Biochemist: A phenylalanine on a strand is the only aromatic residue at this site on our target, the Rieske iron-sulfur subunit of the Nocardia cytochrome bc1 complex. The binder is a nanobody.

The target sequence is: MSSHLPAPSRRVLLGTAGALAAGAATGCGSGQASDDRSAEPFTVNMADIPVGGGTVFPERATVVTQPQPGQFRAFSAICPHRGCAVTTVDDDAIICPCHGSRFRTSDGAVTNGPAEQPLEPRTITATATELRIS

The starting nanobody is: EVQLVESGGGLVQAGGSLRLSCAASGFTVGSVRMGWYRQAPGKQRVVVASINDDGKIEYPDSVKGRFTISRDNAKNTVYLQMNSLKPEDTAVYYCAKFDNGPYYLNVHWGQGTQVTVSS

Co-folded model of the target and the binder:
């Protein structure tokens, strides 16, 4: 007869929060996709960029890729179709979750629509210790 | 074809010196950023010296004052003079060429040369 607590709040929160977080946090609504990209430079460690893949830096609206060992590229994470942010890099595909656009890691070119324009490239240089994106 | 061939590694006692050479072909060493990196067993490859195409040189604090990068454009060669060597300097040392355009970075590595510093 102990009072049964409802199903753990984690299950309810995870279900609701998971759906909202996936939609809200990564989708970053239209307001997040302003036309004016931040020009603030930032640095990343080369070791954080998987060979044959890439890493998304959502707070910088940037994806950094390493399609082959020692070859680094950087792109805006803003999908040109509707301004959603790309969220993952899976093998050599940069993936926008909103409508399923995909982009190649080597040059940001569209490999699957509905996007019709490549991801905008960002400048990338080596410092003595890191990659500098601007 | 870009090639980088390191040489001059070996076994040396702590406090000793070595001079590493990186013979380059397929490009001019004075026209790009060049660097020396090292990798100890089980560790990440880290920079120990770099020299820009404009001649600016940088060192991490761990080697500053002990290591000197230089280049000889006539021989198309980059050097690393290593003085006051310590056992923690034991690593494979790699020459690196940086091929950097506005929207790409390609790093070319040599094969590496082993440096072992014994106590």
């Amino acid at each position: 007869m102990s009072s049964h607590l409802p199903a753990p709040s984690r299950r309810v929160l995870l279900g609701t929060a998971g759906a909202l977080a996936a939609g809200a946090a990564t989708g970053c609504g239209s307001g997040q996709a302003s036309d004016d990209r931040s020009a603030e430079p930032f640095t990343v460690n080369m070791a954080d960029i998987p060979v044959g893949g890439g890493t998304v830096f959502p707070e910088r609206a940037t994806v950094v890729t390493q399609p082959q060992p020692g070859q680094f590229r950087a792109f805006s994470a803003i999908c040109p179709h509707r301004g959603c942010a790309v969220t993952t890099v899976d093998d050599d595909a940069i993936i926008c979750p909103c409508h399923g656009s995909r982009f190649r890691t080597s040059d940001g070119a569209v490999t699957n629509g509905p996007a019709e324009q490549p991801l905008e490239p960002r400048t990338i240089t080596a410092t003595a210790t890191e990659l500098r994106i601007s | 074809e870009v090639q980088l061939v390191e040489s001059g590694g070996g076994l040396v006692q702590a406090g000793g010196s070595l001079r590493l050479s990186c013979a380059a072909s397929g490009f001019t060493v004075g026209s790009v950023r060049m660097g020396w990196y090292r990798q100890a067993p089980g560790k990440q490859r880290v920079v120990v010296a770099s020299i820009n195409d404009d001649g600016k040189i940088e060192y991490p604090d761990s080697v500053k004052g002990r290591f000197t990068i230089s280049r000889d454009n006539a021989k198309n060669t980059v050097y690393l003079q290593m003085n006051s060597l310590k056992p923690e300097d034991t690593a494979v040392y790699y020459c690196a060429k940086f091929d950097n355009g506005p929207y790409y970075l390609n790093v070319h590595w040599g094969q590496g040369t082993q440096v072992t510093v014994s106590s």

How do they meet?

Structural biologist: All structures and binding effects here are predicted by computation, not measured. Numbering runs sequentially along each chain, with no antibody scheme. The nanobody's CDR3 loop makes backbone-to-backbone hydrogen bonds with target Gly70, Phe72 and Ile124, while CDR1, CDR2 and the framework meet the target from Ala126 to Thr129.

Biochemist: With the start as the running best, what does the CDR3 replacement Tyr104Val do?

Structural biologist: It is inferior by the score. Binder Tyr104 rests against target Arg73, and with valine no reliable binding arrangement is predicted. An aromatic ring offers arginine a broad face, which a short, branched side chain probably cannot match.

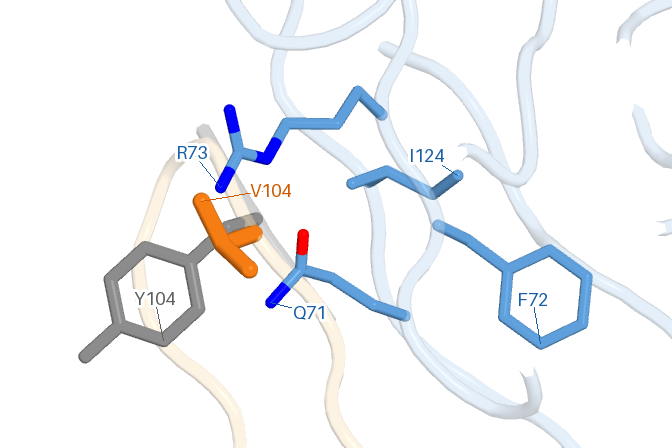
Tyr104Val is shown with the old side chain in gray, the new one in orange, and target Gln71, Phe72, Arg73 and Ile124 in blue. Dashes in these pictures mark polar contacts in a single prediction; a bond that most other predictions lack is treated as absent in the text.

Biochemist: What about Tyr103Asp/Asn106Lys, in the same loop?

Structural biologist: That pair is far inferior by the score. Binder Tyr103 lies along target Pro121, Arg122 and Thr123, and binder Asn106 hydrogen-bonds to target Arg73. The variant cannot be placed with confidence. Losing the ring could hurt, as could bringing a positive lysine near arginine, but this trial cannot separate them.

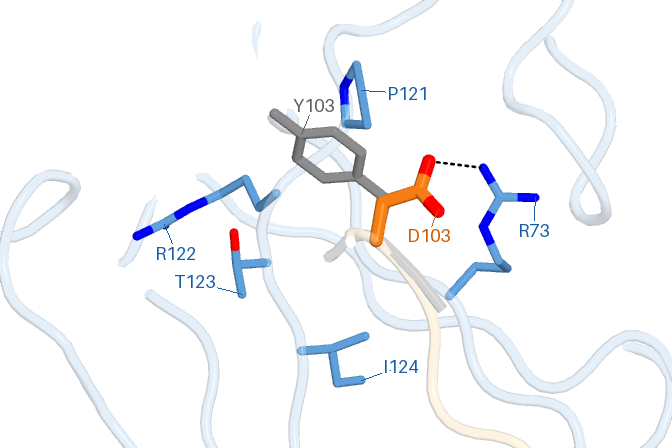
Tyr103Asp is shown with target Arg73 and Pro121 through Ile124.

Biochemist: And Arg33Tyr, in CDR1?

Structural biologist: By the score, it is inferior. Binder Arg33 hydrogen-bonds to the backbone of target Ala126, whereas the tyrosine variant has no dependable placement. A rigid ring may fit poorly where a flexible chain can adjust.

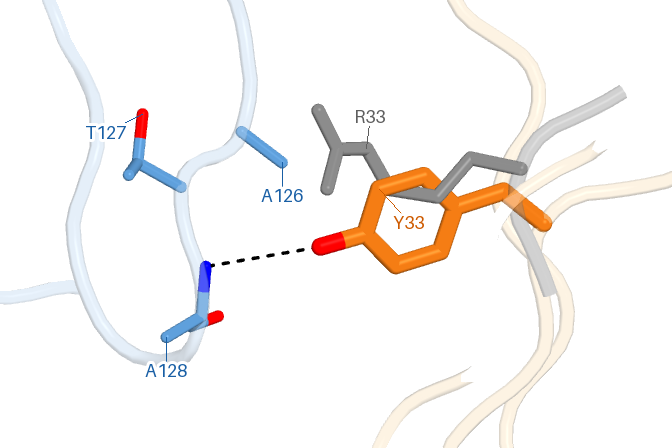
Arg33Tyr appears beside target Ala126, Thr127 and Ala128.

Biochemist: How does Phe98Tyr/Gly101Val fare in CDR3?

Structural biologist: It is far inferior by the score. Binder Phe98 sits against target Ala126, and binder Gly101 only grazes target Ile124. The new complex is too uncertain to read. The added hydroxyl might be hard to bury, or valine might restrict a bend that glycine allows.

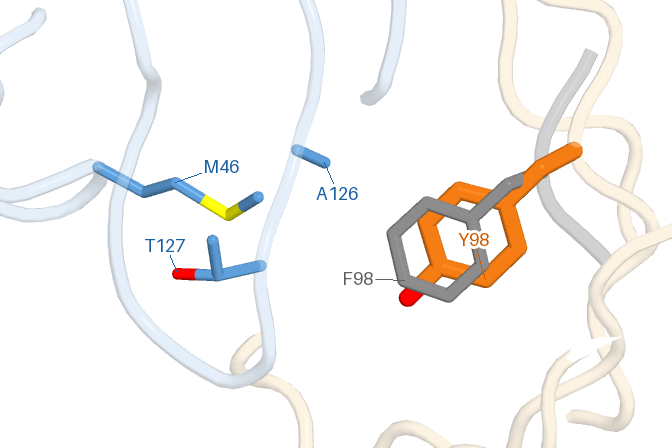
Phe98Tyr is drawn with target Met46, Ala126 and Thr127.

Biochemist: What happens with Leu105Gln?

Structural biologist: The result is far inferior by the score. Leu105 in CDR3 pairs its backbone with target Phe72 and nestles against target Phe72 and Ala126. Glutamine yields no convincing complex, perhaps because its long side chain carries a polar amide into largely nonpolar surroundings.

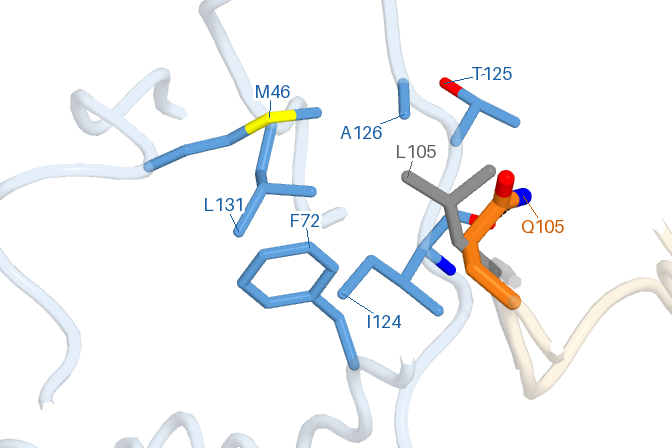
Leu105Gln is shown among target Met46, Phe72, Ala126 and Leu131.

Biochemist: And Gly101Phe/Tyr103Glu?

Structural biologist: This too is far inferior by the score, and its contacts cannot be assigned. The binder gains bulk beside target Ile124 and loses the ring that covers target Pro121 to Thr123. Either could be responsible, and any attraction between glutamate and target Arg122 appears insufficient to compensate.

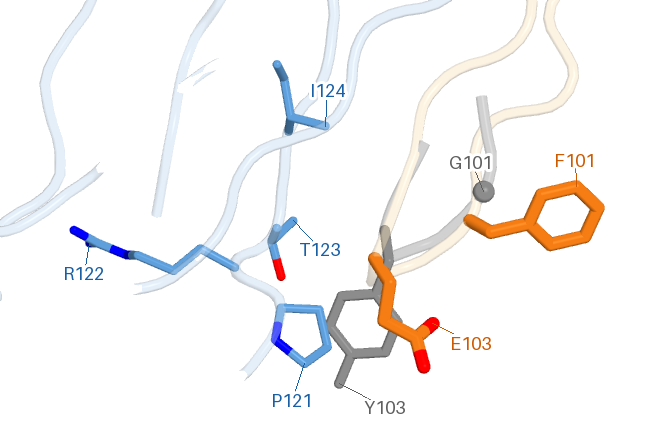
Gly101Phe/Tyr103Glu appears with target Pro121 through Ile124.

Biochemist: What does Asn106Ile do?

Structural biologist: By the score, it is far inferior. Isoleucine's side chain cannot reproduce asparagine's hydrogen bond to target Arg73, and no trustworthy arrangement emerges. Since this replacement comes alone, it suggests that the polar contact matters.

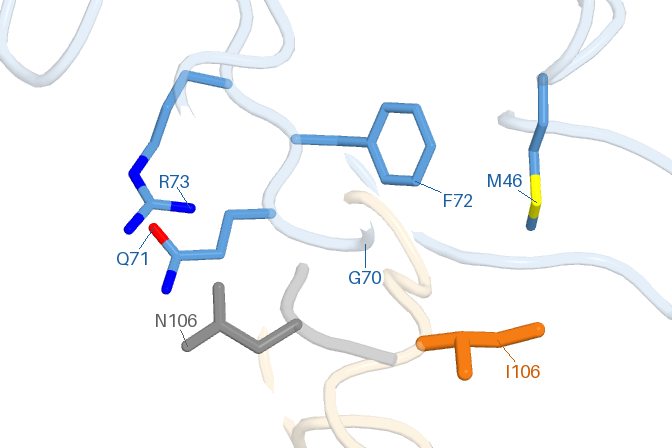
Asn106Ile is laid onto the earlier design's pose, with target Met46 and Gly70 through Arg73.

Biochemist: How about Arg33Leu?

Structural biologist: It is superior by the score and becomes the running best. The hydrogen bond to target Ala126 gives way to leucine packing against target Thr127. Target Ala128 also gains contact with binder Phe98 while losing binder Val47 and Glu58. A moderately sized aliphatic side chain may suit this loop better than either arginine or tyrosine.

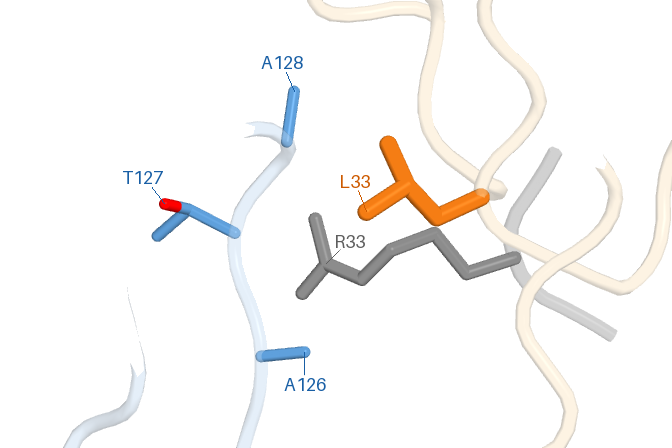
Arg33Leu is drawn beside target Ala126, Thr127 and Ala128.

Biochemist: With Leu33 carried forward, what does Ser50Ile do in CDR2?

Structural biologist: That variant is far inferior by the score. Binder Ser50 just brushes target Ala128, and with isoleucine the nanobody's placement becomes uncertain. So light a contact explains little, though there may be no room for a larger side chain.

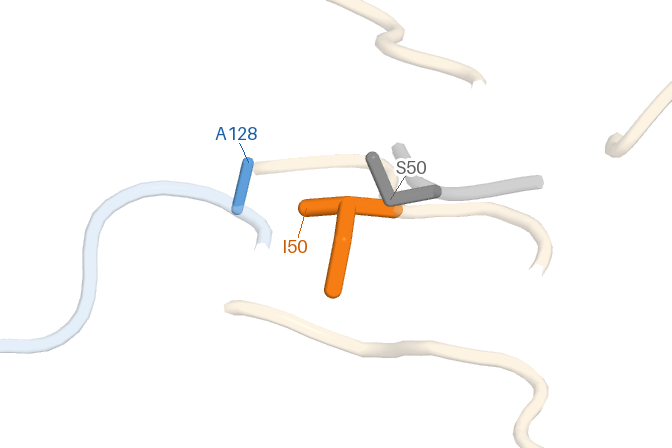
Ser50Ile is shown with target Ala128.

Biochemist: And Leu33Ile/Asn106Thr?

Structural biologist: Together they are far inferior by the score, with no reliable complex to inspect. Branching nearer the backbone could disturb the fit of binder position 33 against target Thr127, or threonine might fail to reach target Arg73 as asparagine does. Neither can be singled out.

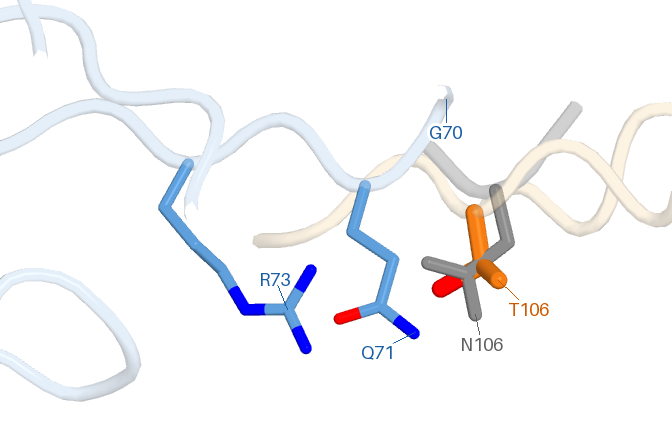
Asn106Thr appears with target Gly70, Gln71 and Arg73.

Biochemist: What comes of Asp53Ser/Asn100Leu?

Structural biologist: The pair is superior by the score, and both join the running best. Position 53 in CDR2 has no persistent target contact before or after. In CDR3, Asn100 hydrogen-bonds to the backbone of target Ile124 and Ala126 and touches Thr125, whereas leucine lies against target Ile124 and Thr125. Binder Trp109, in the framework, gains a hydrogen bond to the backbone of target Pro69, and binder Leu105 loses contact with target Ala126. Nonpolar packing may outweigh the lost hydrogen bonds, but the serine could contribute indirectly.

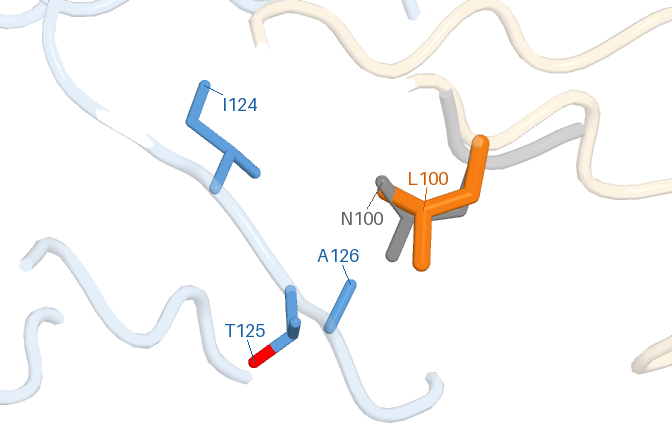
Asn100Leu is drawn with target Ile124, Thr125 and Ala126.

Biochemist: On that background, what about Phe98Val/Pro102Met?

Structural biologist: By the score, it is far inferior. Binder Phe98 now touches target Met46, Ala126 and Ala128, while binder Pro102 shares a backbone hydrogen bond with target Ile124. The variant has no clear docking. Valine may leave a gap, or losing proline may loosen the loop.

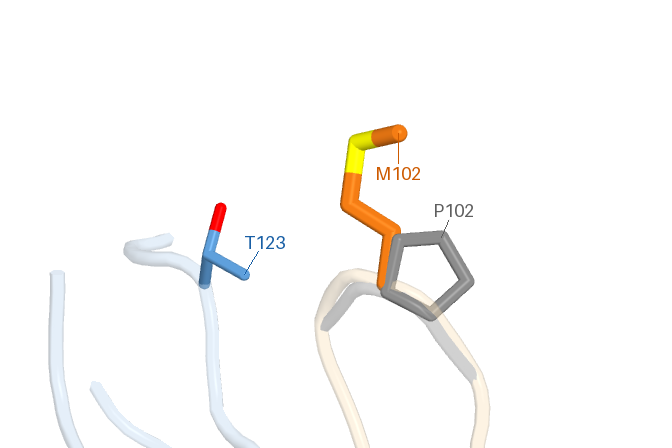
Pro102Met is shown beside target Thr123.

Biochemist: And Val107Ile, in CDR3?

Structural biologist: This replacement is superior by the score and is carried forward. Like valine, isoleucine rests on target Gly70 and keeps the backbone hydrogen bond to it. Elsewhere, binder Phe98 gains contact with target Thr127. The extra carbon may help seat the loop, although the unchanged local contacts do not explain the gain.

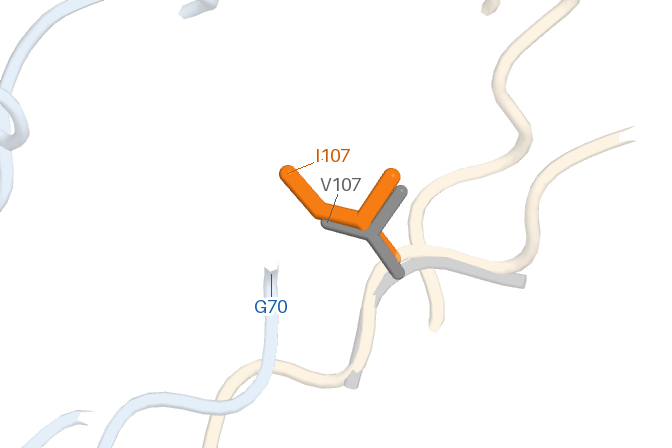
Val107Ile appears beside target Gly70.

Biochemist: What does Pro102Gln do?

Structural biologist: It is about level by the score, so the running best keeps proline. Glutamine preserves the backbone hydrogen bond with target Ile124, which suggests that the main chain matters more here than the proline ring.

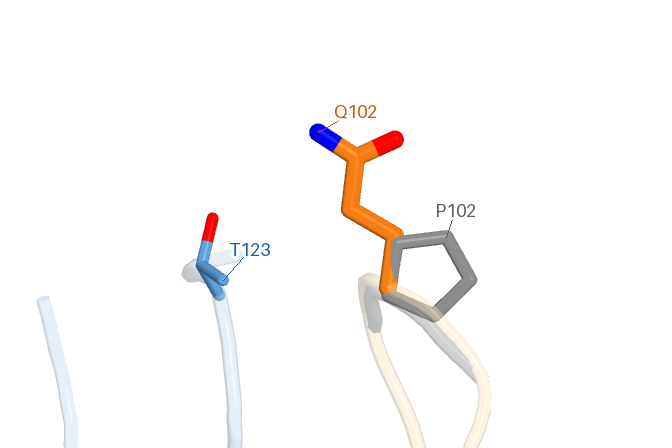
Pro102Gln is drawn with target Thr123.

Biochemist: How does Tyr103Gln/Leu105Gln compare?

Structural biologist: It is far inferior by the score, and its binding geometry is unresolved. It removes both the ring lying along target Pro121 to Thr123 and the leucine against target Phe72. Leu105Gln alone is damaging on the starting design, so the effect of Tyr103Gln remains unknown.

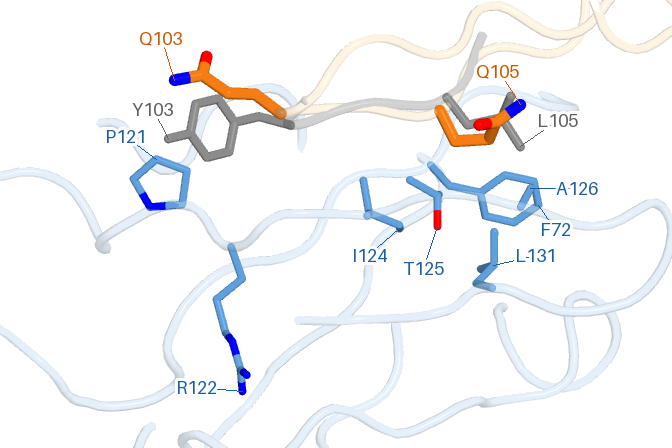
Tyr103Gln/Leu105Gln is shown with target Phe72, Pro121, Arg122, Ile124 and Leu131.

Biochemist: What about Phe98Ile?

Structural biologist: Isoleucine there is far inferior by the score. Binder Phe98 spans target Met46, Ala126, Thr127 and Ala128, and no credible complex is predicted after the replacement. Hydrophobicity alone seems insufficient, so the ring's reach and flat shape probably matter.

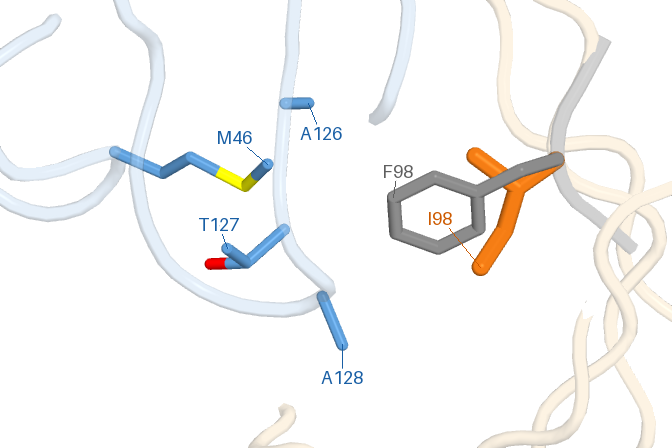
Phe98Ile appears among target Met46, Ala126, Thr127 and Ala128.

Biochemist: And Leu105Thr?

Structural biologist: By the score it is roughly equal, and leucine stays. Threonine keeps the backbone hydrogen bond and packing with target Phe72 and adds contact with target Ala126 and Leu131, but binder Leu100 loses its packing against target Ile124 and Thr125. These changes may offset each other. Unlike glutamine, threonine is compact and has a methyl group, which could explain why it is tolerated.

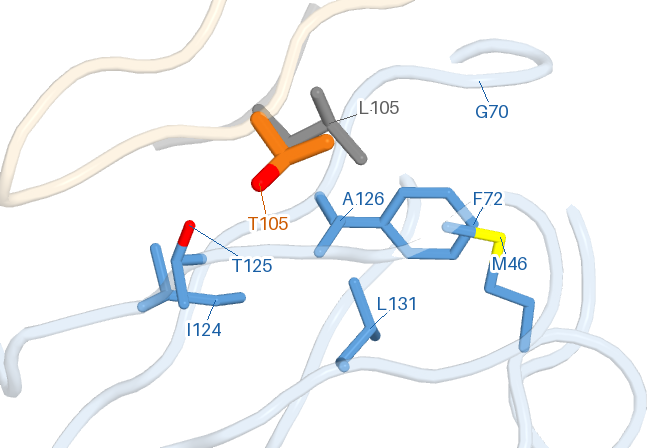
Leu105Thr is drawn with target Phe72, Ile124, Thr125, Ala126 and Leu131.

Biochemist: Which design ranks highest overall?

Structural biologist: The one carrying Arg33Leu/Asp53Ser/Asn100Leu/Val107Ile, which is far superior to the start by the score and has a confidently predicted interface. Its framework also takes part: binder Tyr37 and Trp109 hydrogen-bond to the backbone of target Ala128 and Pro69, respectively, and binder Val47 touches target Ala128.

Its sequence is: EVQLVESGGGLVQAGGSLRLSCAASGFTVGSVLMGWYRQAPGKQRVVVASINSDGKIEYPDSVKGRFTISRDNAKNTVYLQMNSLKPEDTAVYYCAKFDLGPYYLNIHWGQGTQVTVSS

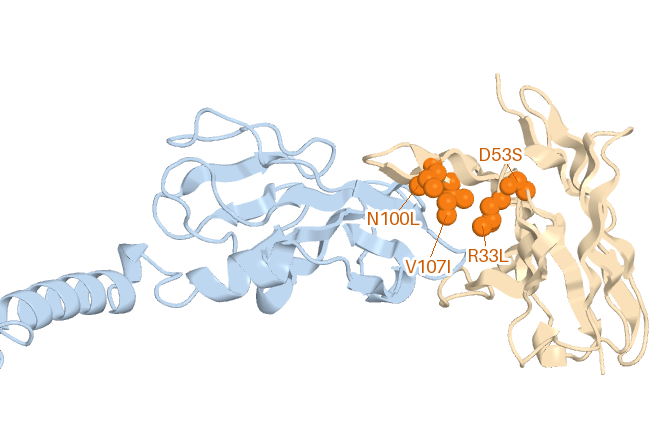
The whole final complex is shown with the target in pale blue, the binder in pale orange and the side chains that differ from the start as orange spheres.

Biochemist: So what does this target want from a binder?

Structural biologist: The predictions favor a CDR3 whose backbone at positions 102, 105 and 107 hydrogen-bonds to target Ile124, Phe72 and Gly70, respectively. Proline or glutamine serves at 102, leucine or threonine at 105, and isoleucine is preferred to valine at 107. Around those anchors, they favor binder Phe98 against target Met46 and Ala126 to Ala128, with aromatic Tyr104 and polar Asn106 on the binder both meeting target Arg73.

They also favor aliphatic leucine at binder position 33, beside target Thr127. Binder Leu100 against target Ile124 and Thr125, and binder Tyr103 along target Pro121 to Thr123, look useful too, though that evidence comes only from paired replacements.

For predicted binding, the things to avoid in the nanobody are trading the rings at 98 or 104 for branched aliphatic side chains, a long polar side chain at 105, a nonpolar one at 106, tyrosine at 33 and added bulk at 50.